# Side-chain changes in a nanobody against an SseB N-terminal domain protein

This site poses a problem of mixed chemistry. A nonpolar patch, built from a helix, a strand and a tryptophan, lies between loops that present charges, amides and backbone groups. A binder has to cover the patch closely while satisfying the polar groups it buries at the edges.

The target is an SseB protein N-terminal domain-containing protein from Pseudomonadota, possibly one domain of it, and the binder is a 114-residue nanobody. All structures and binding outcomes here are computed by structure prediction rather than measured.

Target sequence: MDEDQAKIIHALFSQPENIYSLLWWGDPEDNKINARSFIINGHDSIPIFAHESEAKSQIAGSGFEKDLVSVKPALLAAILQGMDYAILNPGGSRPIQFKTCAVAQYAENN

Starting nanobody: QVQLQESGGGLVQAGGSLRLSCAASGSSIKNLLAGWYRQAPGKQREFVAISFREYSAYAGSVKGRFTISRDNAKNTVYLQMNSLEPEDTAVYYCNVRHNLRNYWGQGTQVTVSA

Structure prediction before any mutation:
């Protein structure tokens, strides 16, 4: 993640009333419960979306529609620590792939 | 390292309520991701609710009817289930993530009769 992308990610997570969407599920064939992830640019990454409507559009017909949840930044930051990488808006015009440790501070209580 | 014990399951009529408890030991859950999941016979285990501190999120099928909450003094996570339907019949499992590991309880049976 470059310096401009880091500023964008921190600006988004610093607004506590923002709402993000991701795919949260339990996998009965995997003894781990995690957000769904996909290999993107060589990294297993959790897709997150700044707008629920975009998430719904991109997952329509995928079979993952029941997994869609919307969360505030603090809960999202905690969820993301279950994986090394996340990607913001992977189907959008300007996706940002980042290490989840970059937002770990937003899971802490003020 | 974390041990979880669910309780509060049982038989209840449709429209009724139950409160599930998940008592944790071995570590404080105050700053841990915790959740409830369920598995009906012949179906895959499915997400019900997750919580982190004062924040929560729910599966669409239970939103508005179920509430996840915590009591840090008792190191316990709760699931308040209202307006129960026969489709809510399942074994309910508590989960906590600690140091990137998932810890599970043994499950508690919830049966909702018509």
């Amino acid at each position: 993640m470059d310096e401009d992308q880091a500023k964008i990610i921190h600006a988004l997570f610093s607004q506590p009333e923002n709402i993000y969407s991701l795919l949260w599920w339990g996998d009965p064939e995997d003894n781990k419960i995690n957000a769904r992830s996909f290999i993107i640019n060589g990294h297993d990454s959790i897709p997150i979306f700044a707008h629920e409507s975009e998430a719904k559009s991109q997952i329509a017909g995928s079979g993952f529609e029941k997994d869609l949840v919307s969360v505030k930044p603090a809960l999202l930051a905690a969820i993301l620590q279950g994986m090394d990488y996340a990607i913001l808006n992977p189907g959008g015009s300007r996706p940002i792939q980042f290490k989840t440790c970059a937002v770990a501070q937003y899971a802490e209580n003020n | 390292q974390v041990q979880l014990q669910e309780s509060g399951g049982g038989l209840v009529q449709a429209g009724g309520s139950l409160r599930l408890s998940c008592a944790a030991s071995g570590s404080s859950i105050k700053n841990l991701l915790a959740g409830w999941y369920r598995q009906a016979p012949g179906k895959q285990r499915e997400f019900v609710a997750i919580s982190f501190r004062e924040y929560s999120a729910y599966a669409g099928s239970v939103k508005g009817r179920f509430t996840i909450s915590r009591d840090n003094a008792k190191n316990t996570v709760y699931l308040q289930m209202n307006s129960l339907e026969p489709e809510d019949t399942a074994v309910y499992y508590c989960n906590v993530r600690h140091n990137l590991r998932n810890y599970w309880g043994q499950g508690t049976q919830v049966t909702v009769s018509a």

Numbering runs sequentially along each chain and follows no antibody scheme. Each step makes one change to the running best, initially the starting nanobody, and is compared with it.

## 1. I to F at position 50

Changing I to F at position 50 greatly reduces predicted binding. In CDR2, I50 rests against target W24, L75 and I79, in the middle of the nonpolar patch. The variant has no reliable docked position, suggesting that a rigid ring does not fit the space the branched side chain fills.

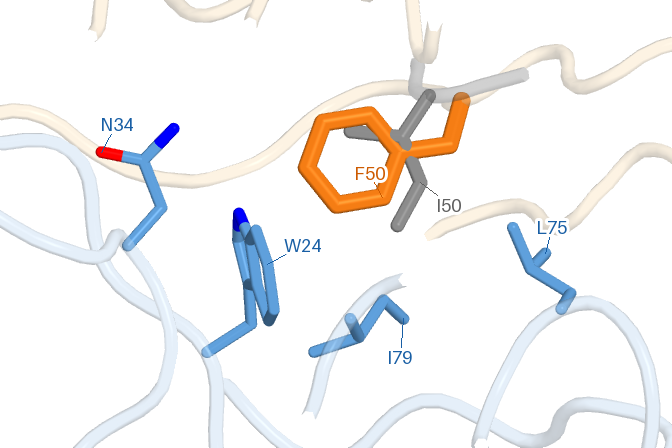
I to F at position 50 near target W24, L75 and I79, with the old side chain gray, the new one orange and target residues blue. Here and below, any dashes link polar atoms that lie close in one sampled model; the text goes by what most predictions agree on, which may be fewer bonds.

## 2. A to P at position 57

With A to P at position 57, predicted binding is again sharply reduced. This CDR2 alanine only grazes target V69, S70, V71 and L75, yet the proline variant cannot be placed with confidence. Proline removes a backbone NH and restricts the chain, so it may disturb the neighboring binder segment.

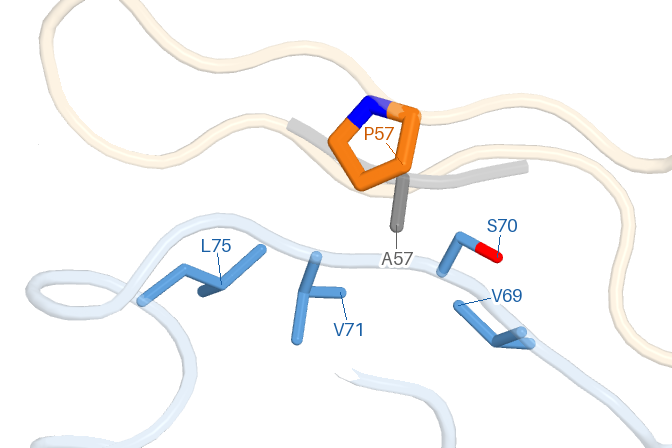
A to P at position 57 beside target V69, S70, V71 and L75.

## 3. L to F at position 100

Predicted binding is reduced by L to F at position 100. The CDR3 leucine lies against target Q81 at the end of the helix, and phenylalanine leaves the binding arrangement uncertain. Extra nonpolar bulk apparently offers little at this polar edge.

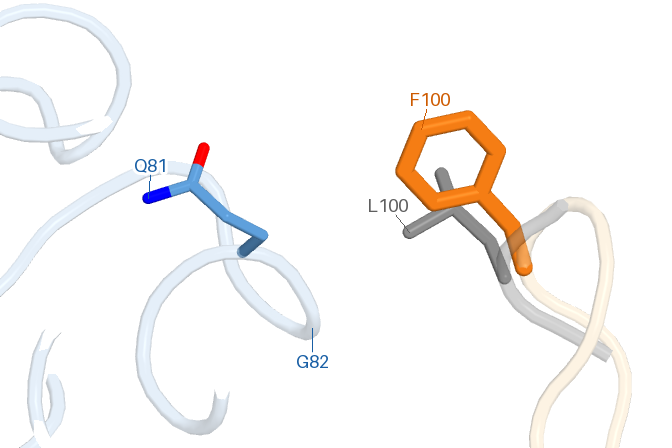
L to F at position 100 near target Q81 and G82.

## 4. R to L at position 97

R to L at position 97 causes a large reduction in predicted binding. From CDR3, R97 hydrogen-bonds to the backbone of target I79, where carbonyls near the helix end are natural acceptors. Leucine cannot donate such a bond, and no dependable complex emerges.

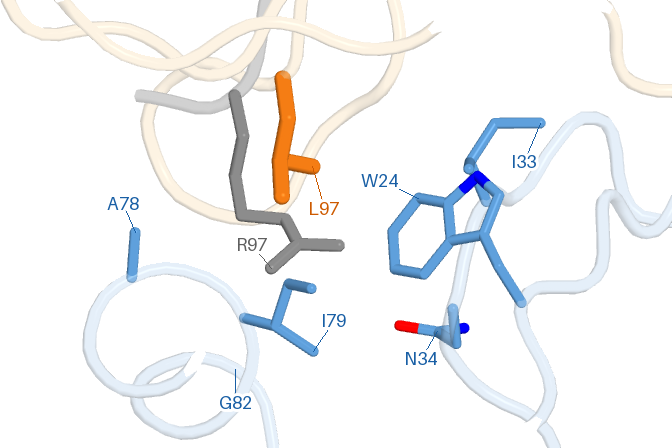
R to L at position 97 among target W24, A78, I79 and G82.

## 5. R to K at position 97

R to K at the same position also strongly reduces predicted binding. Lysine retains the positive charge, but the model finds no convincing placement for the binder. Charge alone therefore seems insufficient: the bond to target I79 probably depends on arginine's reach and its flat array of donors.

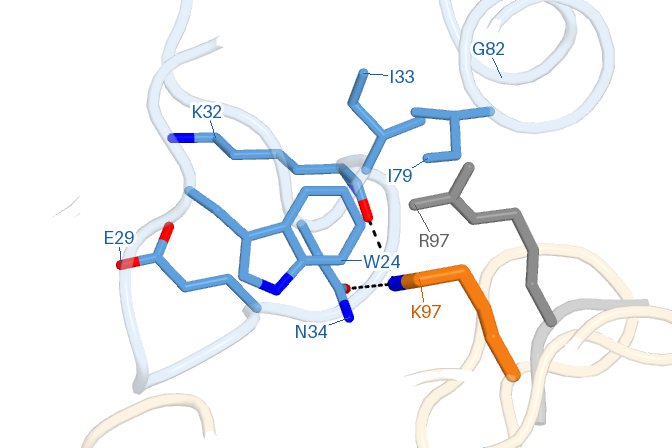
R to K at position 97 among target W24, K32, I79 and G82.

## 6. F to L at position 52

Changing F to L at position 52 reduces predicted binding. The CDR2 ring covers target A74, L75, A78 and A107, whereas leucine only skims the first three. Binder L33 and I50 also lose contact with target I79. A broad ring appears better suited to this shallow, alanine-rich surface and may steady its neighbors.

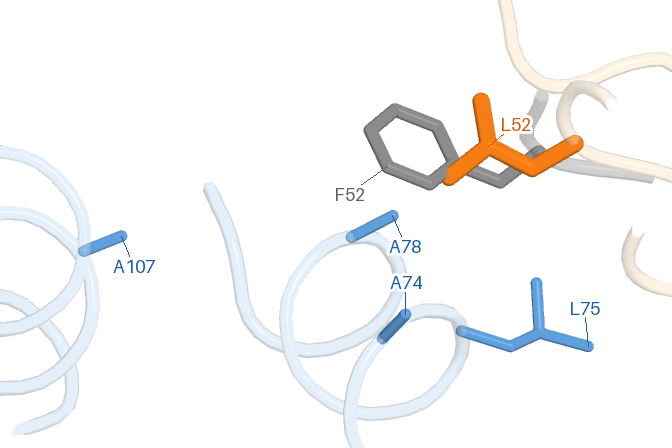
F to L at position 52 over target A74, L75, A78 and A107.

## 7. N to L at position 102

With N to L at position 102, predicted binding is improved. The CDR3 asparagine makes only glancing contact with target N31, K32 and I33. Leucine settles against N31 and K32, and its backbone hydrogen-bonds to that of N31. Binder framework residue Y37 also gains contact with target N34. A nonpolar side chain plausibly lets this target loop lie closer. The change is carried forward in the running best.

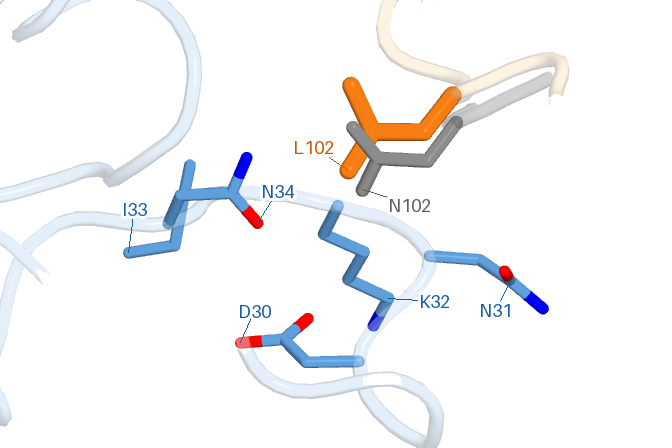
N to L at position 102 beside target N31, K32, I33 and N34.

## 8. I to Y at position 50

Predicted binding is greatly reduced by I to Y at position 50. The packing of isoleucine on target W24, L75 and I79 gives way to an unresolved complex. Since phenylalanine behaves similarly, ring size or shape is a likelier cause than the hydroxyl.

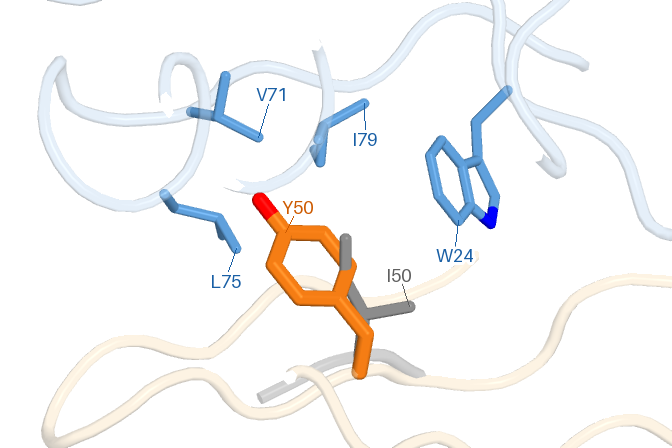
I to Y at position 50, with the variant laid onto the earlier design's pose, near target W24, V71, L75 and I79.

## 9. N to D at position 95

N to D at position 95 reduces predicted binding. Both side chains, at the base of CDR3, merely brush target N34. Binder L33 even gains contact with target W24, and binder L100 with target G82, so the contacts do not explain the result. A partly buried negative charge is one possible cost.

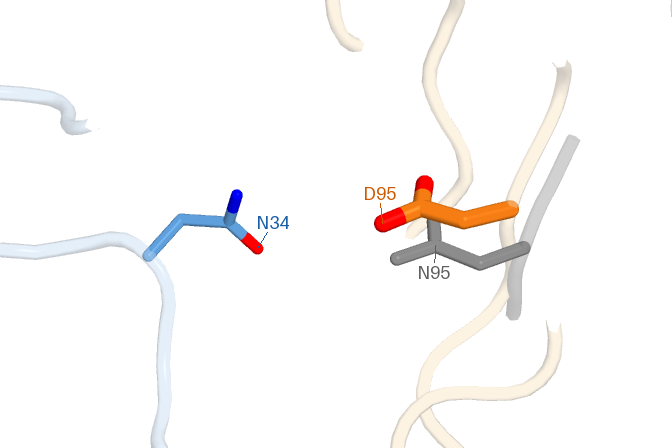
N to D at position 95 next to target N34.

## 10. L to T at position 33

L to T at position 33 brings a steep reduction in predicted binding. In CDR1, leucine reaches target I79, while the threonine variant has no well-defined docking. The shorter, more polar side chain probably leaves part of the nonpolar patch uncovered.

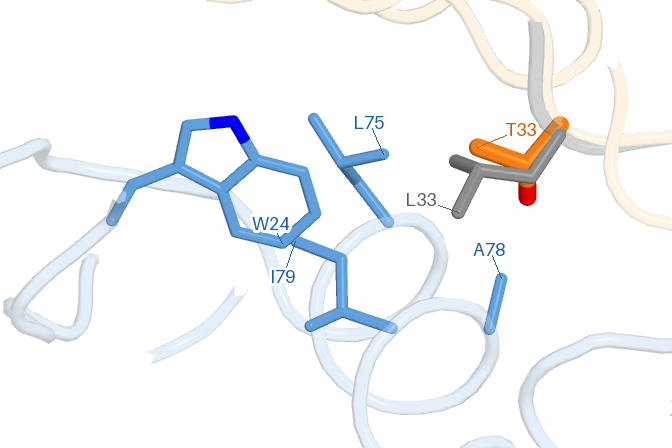
L to T at position 33, with the variant laid onto the earlier design's pose, near target W24, L75, A78 and I79.

## 11. R to T at position 97

Changing R to T at position 97 greatly reduces predicted binding. In the running best, arginine hydrogen-bonds to the backbones of both target A78 and I79. Threonine has a donor but is probably too short to use it here, and its complex remains uncertain, as with leucine and lysine.

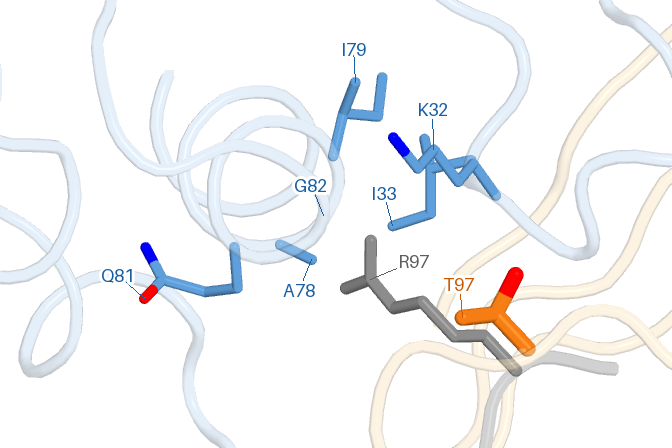
R to T at position 97 near target A78, I79, Q81 and G82.

## 12. F to R at position 52

With F to R at position 52, predicted binding is much reduced. The ring's contacts with target A74, L75, A78 and A107 are nonpolar, and the arginine variant finds no reliable position. These side chains offer a charge no partner, which may explain why the loss is larger than with leucine.

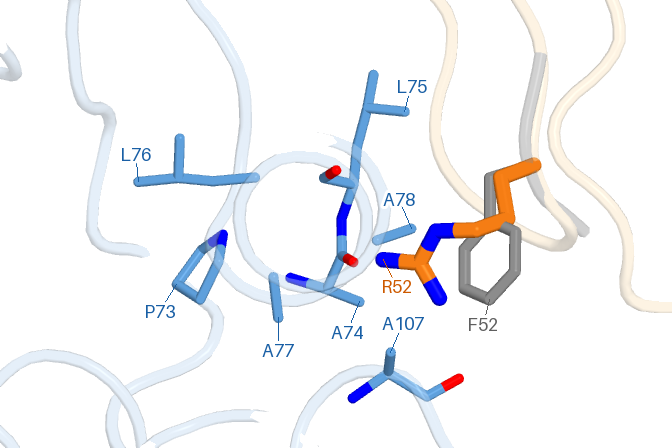
F to R at position 52, with the variant laid onto the earlier design's pose, near target A74, L75, A78 and A107.

## 13. R to F at position 53

Predicted binding is sharply reduced by R to F at position 53. This CDR2 arginine hydrogen-bonds to the backbones of target A107 and E108 and leans on N109. Phenylalanine keeps no consistent contact. Binder F52 also loses target A107, and binder L33 loses target I79. The arginine appears to tether the target's C-terminal segment through bonds that a phenyl ring cannot make.

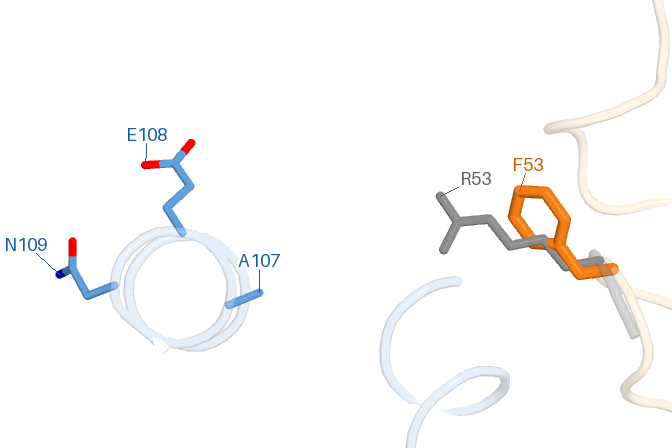
R to F at position 53 beside target A107, E108 and N109.

## 14. Y to D at position 55

Y to D at position 55 improves predicted binding. The CDR2 tyrosine lies against target K72 and A74, and aspartate contacts K72 and L75. A negative charge near the lysine may help, although no salt bridge is seen.

Other contacts shift too. Binder R97 gives up its bond to the target I79 backbone and bonds to the backbone and side chain of Q81. Binder L33 moves from target I79 to target I33, and binder Y37 loses target N34. The gain may thus partly reflect a repositioned binder. D55 joins L102 in the running best.

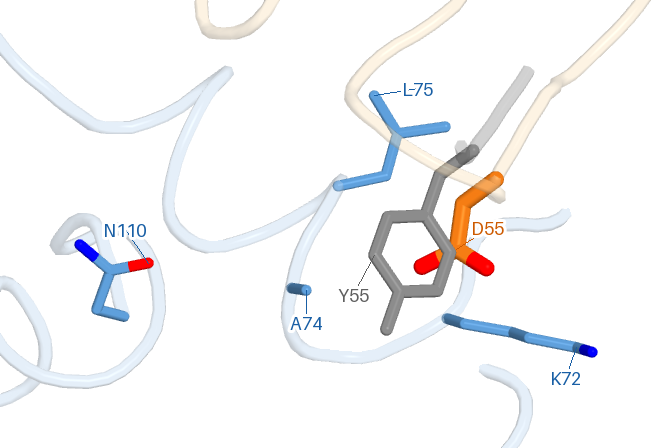
Y to D at position 55 near target K72, A74 and L75.

## 15. L to R at position 100

Predicted binding is improved by L to R at position 100. Leucine simply rests on target Q81 and G82. Arginine hydrogen-bonds to the backbones of Q81 and M83, lies along G82 and M83, and forms a salt bridge with D84. Unlike phenylalanine, it seems to match both the backbone acceptors and the charge beyond the helix.

Binder L33 leaves target I33 for W24 and I79, and binder Y37 gains a hydrogen bond to W24. Binder R53 and R97 lose their bonds to the target backbone at A107 and Q81, respectively. The running best now also carries R100.

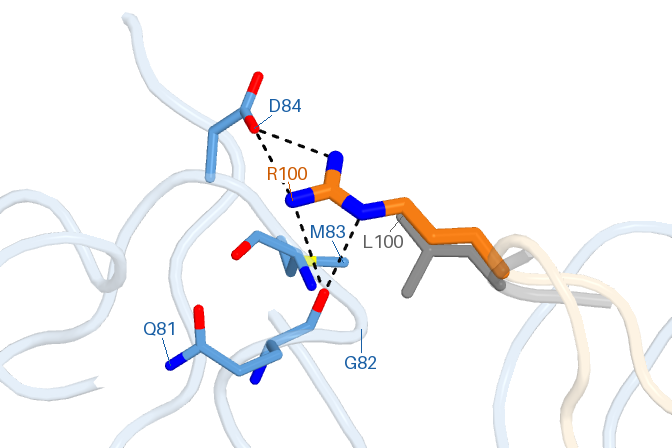
L to R at position 100, with the old binder laid onto the new pose, near target Q81, G82, M83 and D84.

## 16. L to F at position 33

L to F at position 33 strongly reduces predicted binding. Leucine spans target W24 and I79, whereas the ring leaves W24 and contacts L75, A78 and I79. Binder R97 loses its packing on I79 and its backbone bonds to A78 and I79, which are present in the running best. The ring probably crowds the arginine off the helix. Together with the threonine result, this suggests a narrow size preference.

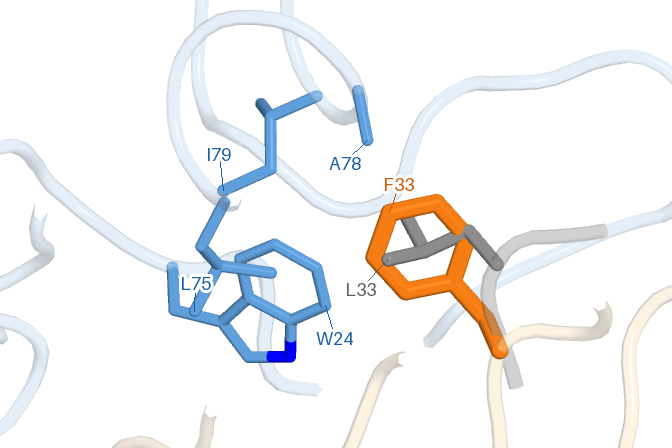
L to F at position 33 among target W24, L75, A78 and I79.

## 17. R to A at position 100

With R to A at position 100, predicted binding is greatly reduced. Alanine loses the contacts with target Q81 through D84 and only brushes N31. Binder R97 also loses its packing on target I79. New contacts of binder R45 with target P28 and binder I50 with target I79 do not compensate, supporting an anchoring role for R100.

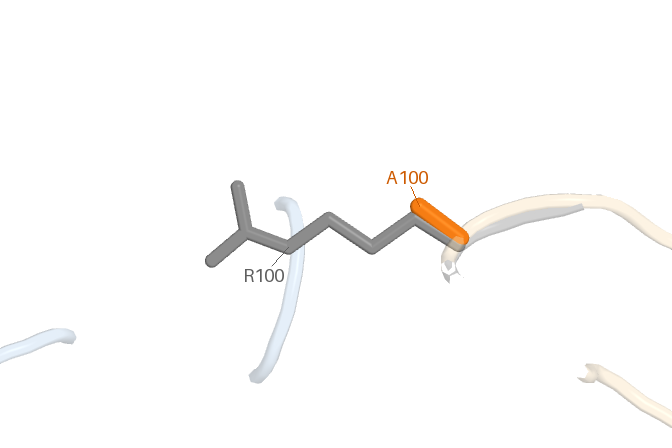
R to A at position 100, with the old binder laid onto the new pose and no target residue close enough to be drawn.

## The resulting design

The best design combines N to L at position 102, Y to D at position 55 and L to R at position 100. Its predicted binding is greatly improved over the start, and its interface is modelled with confidence.

Final nanobody: QVQLQESGGGLVQAGGSLRLSCAASGSSIKNLLAGWYRQAPGKQREFVAISFREDSAYAGSVKGRFTISRDNAKNTVYLQMNSLEPEDTAVYYCNVRHNRRLYWGQGTQVTVSA

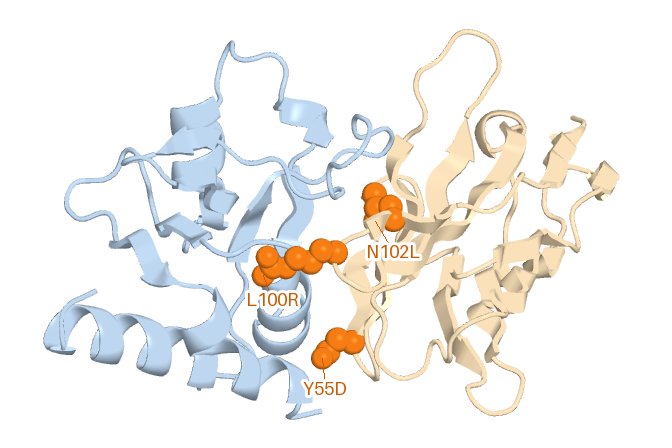
The whole final complex, with the target pale blue, the binder pale orange and side chains that differ from the start as orange spheres.

## What this target wants from a binder

The predictions favor a closely fitted nonpolar center. Binder L33 and I50 supply medium-sized aliphatic side chains to target W24, L75 and I79, while F52 lays a ring on target A78. At the helix end, two binder arginines are favored: R97 for the backbone of target A78 and I79, and R100 for the backbone of Q81 and M83 and the charge of D84.

At the edges, the predictions favor binder L102, which finally rests on target I33, and neutral N95, which hydrogen-bonds to target N34. Binder D55 and R53 are preferred to the alternatives compared, although neither is among the final model's main contacts. The framework also takes part, though it is not varied here: binder Y37 hydrogen-bonds to target W24 and N34, R45 pairs with target D27, F47 covers target W24 and V69, and W104 rests on target P28.

On the binder, the predictions disfavor rings at positions 33, 50, 53 and 100, threonine at 33, leucine or arginine at 52, proline at 57, aspartate at 95 and alanine at 100. At position 97, no replacement tried, even lysine, preserves predicted binding.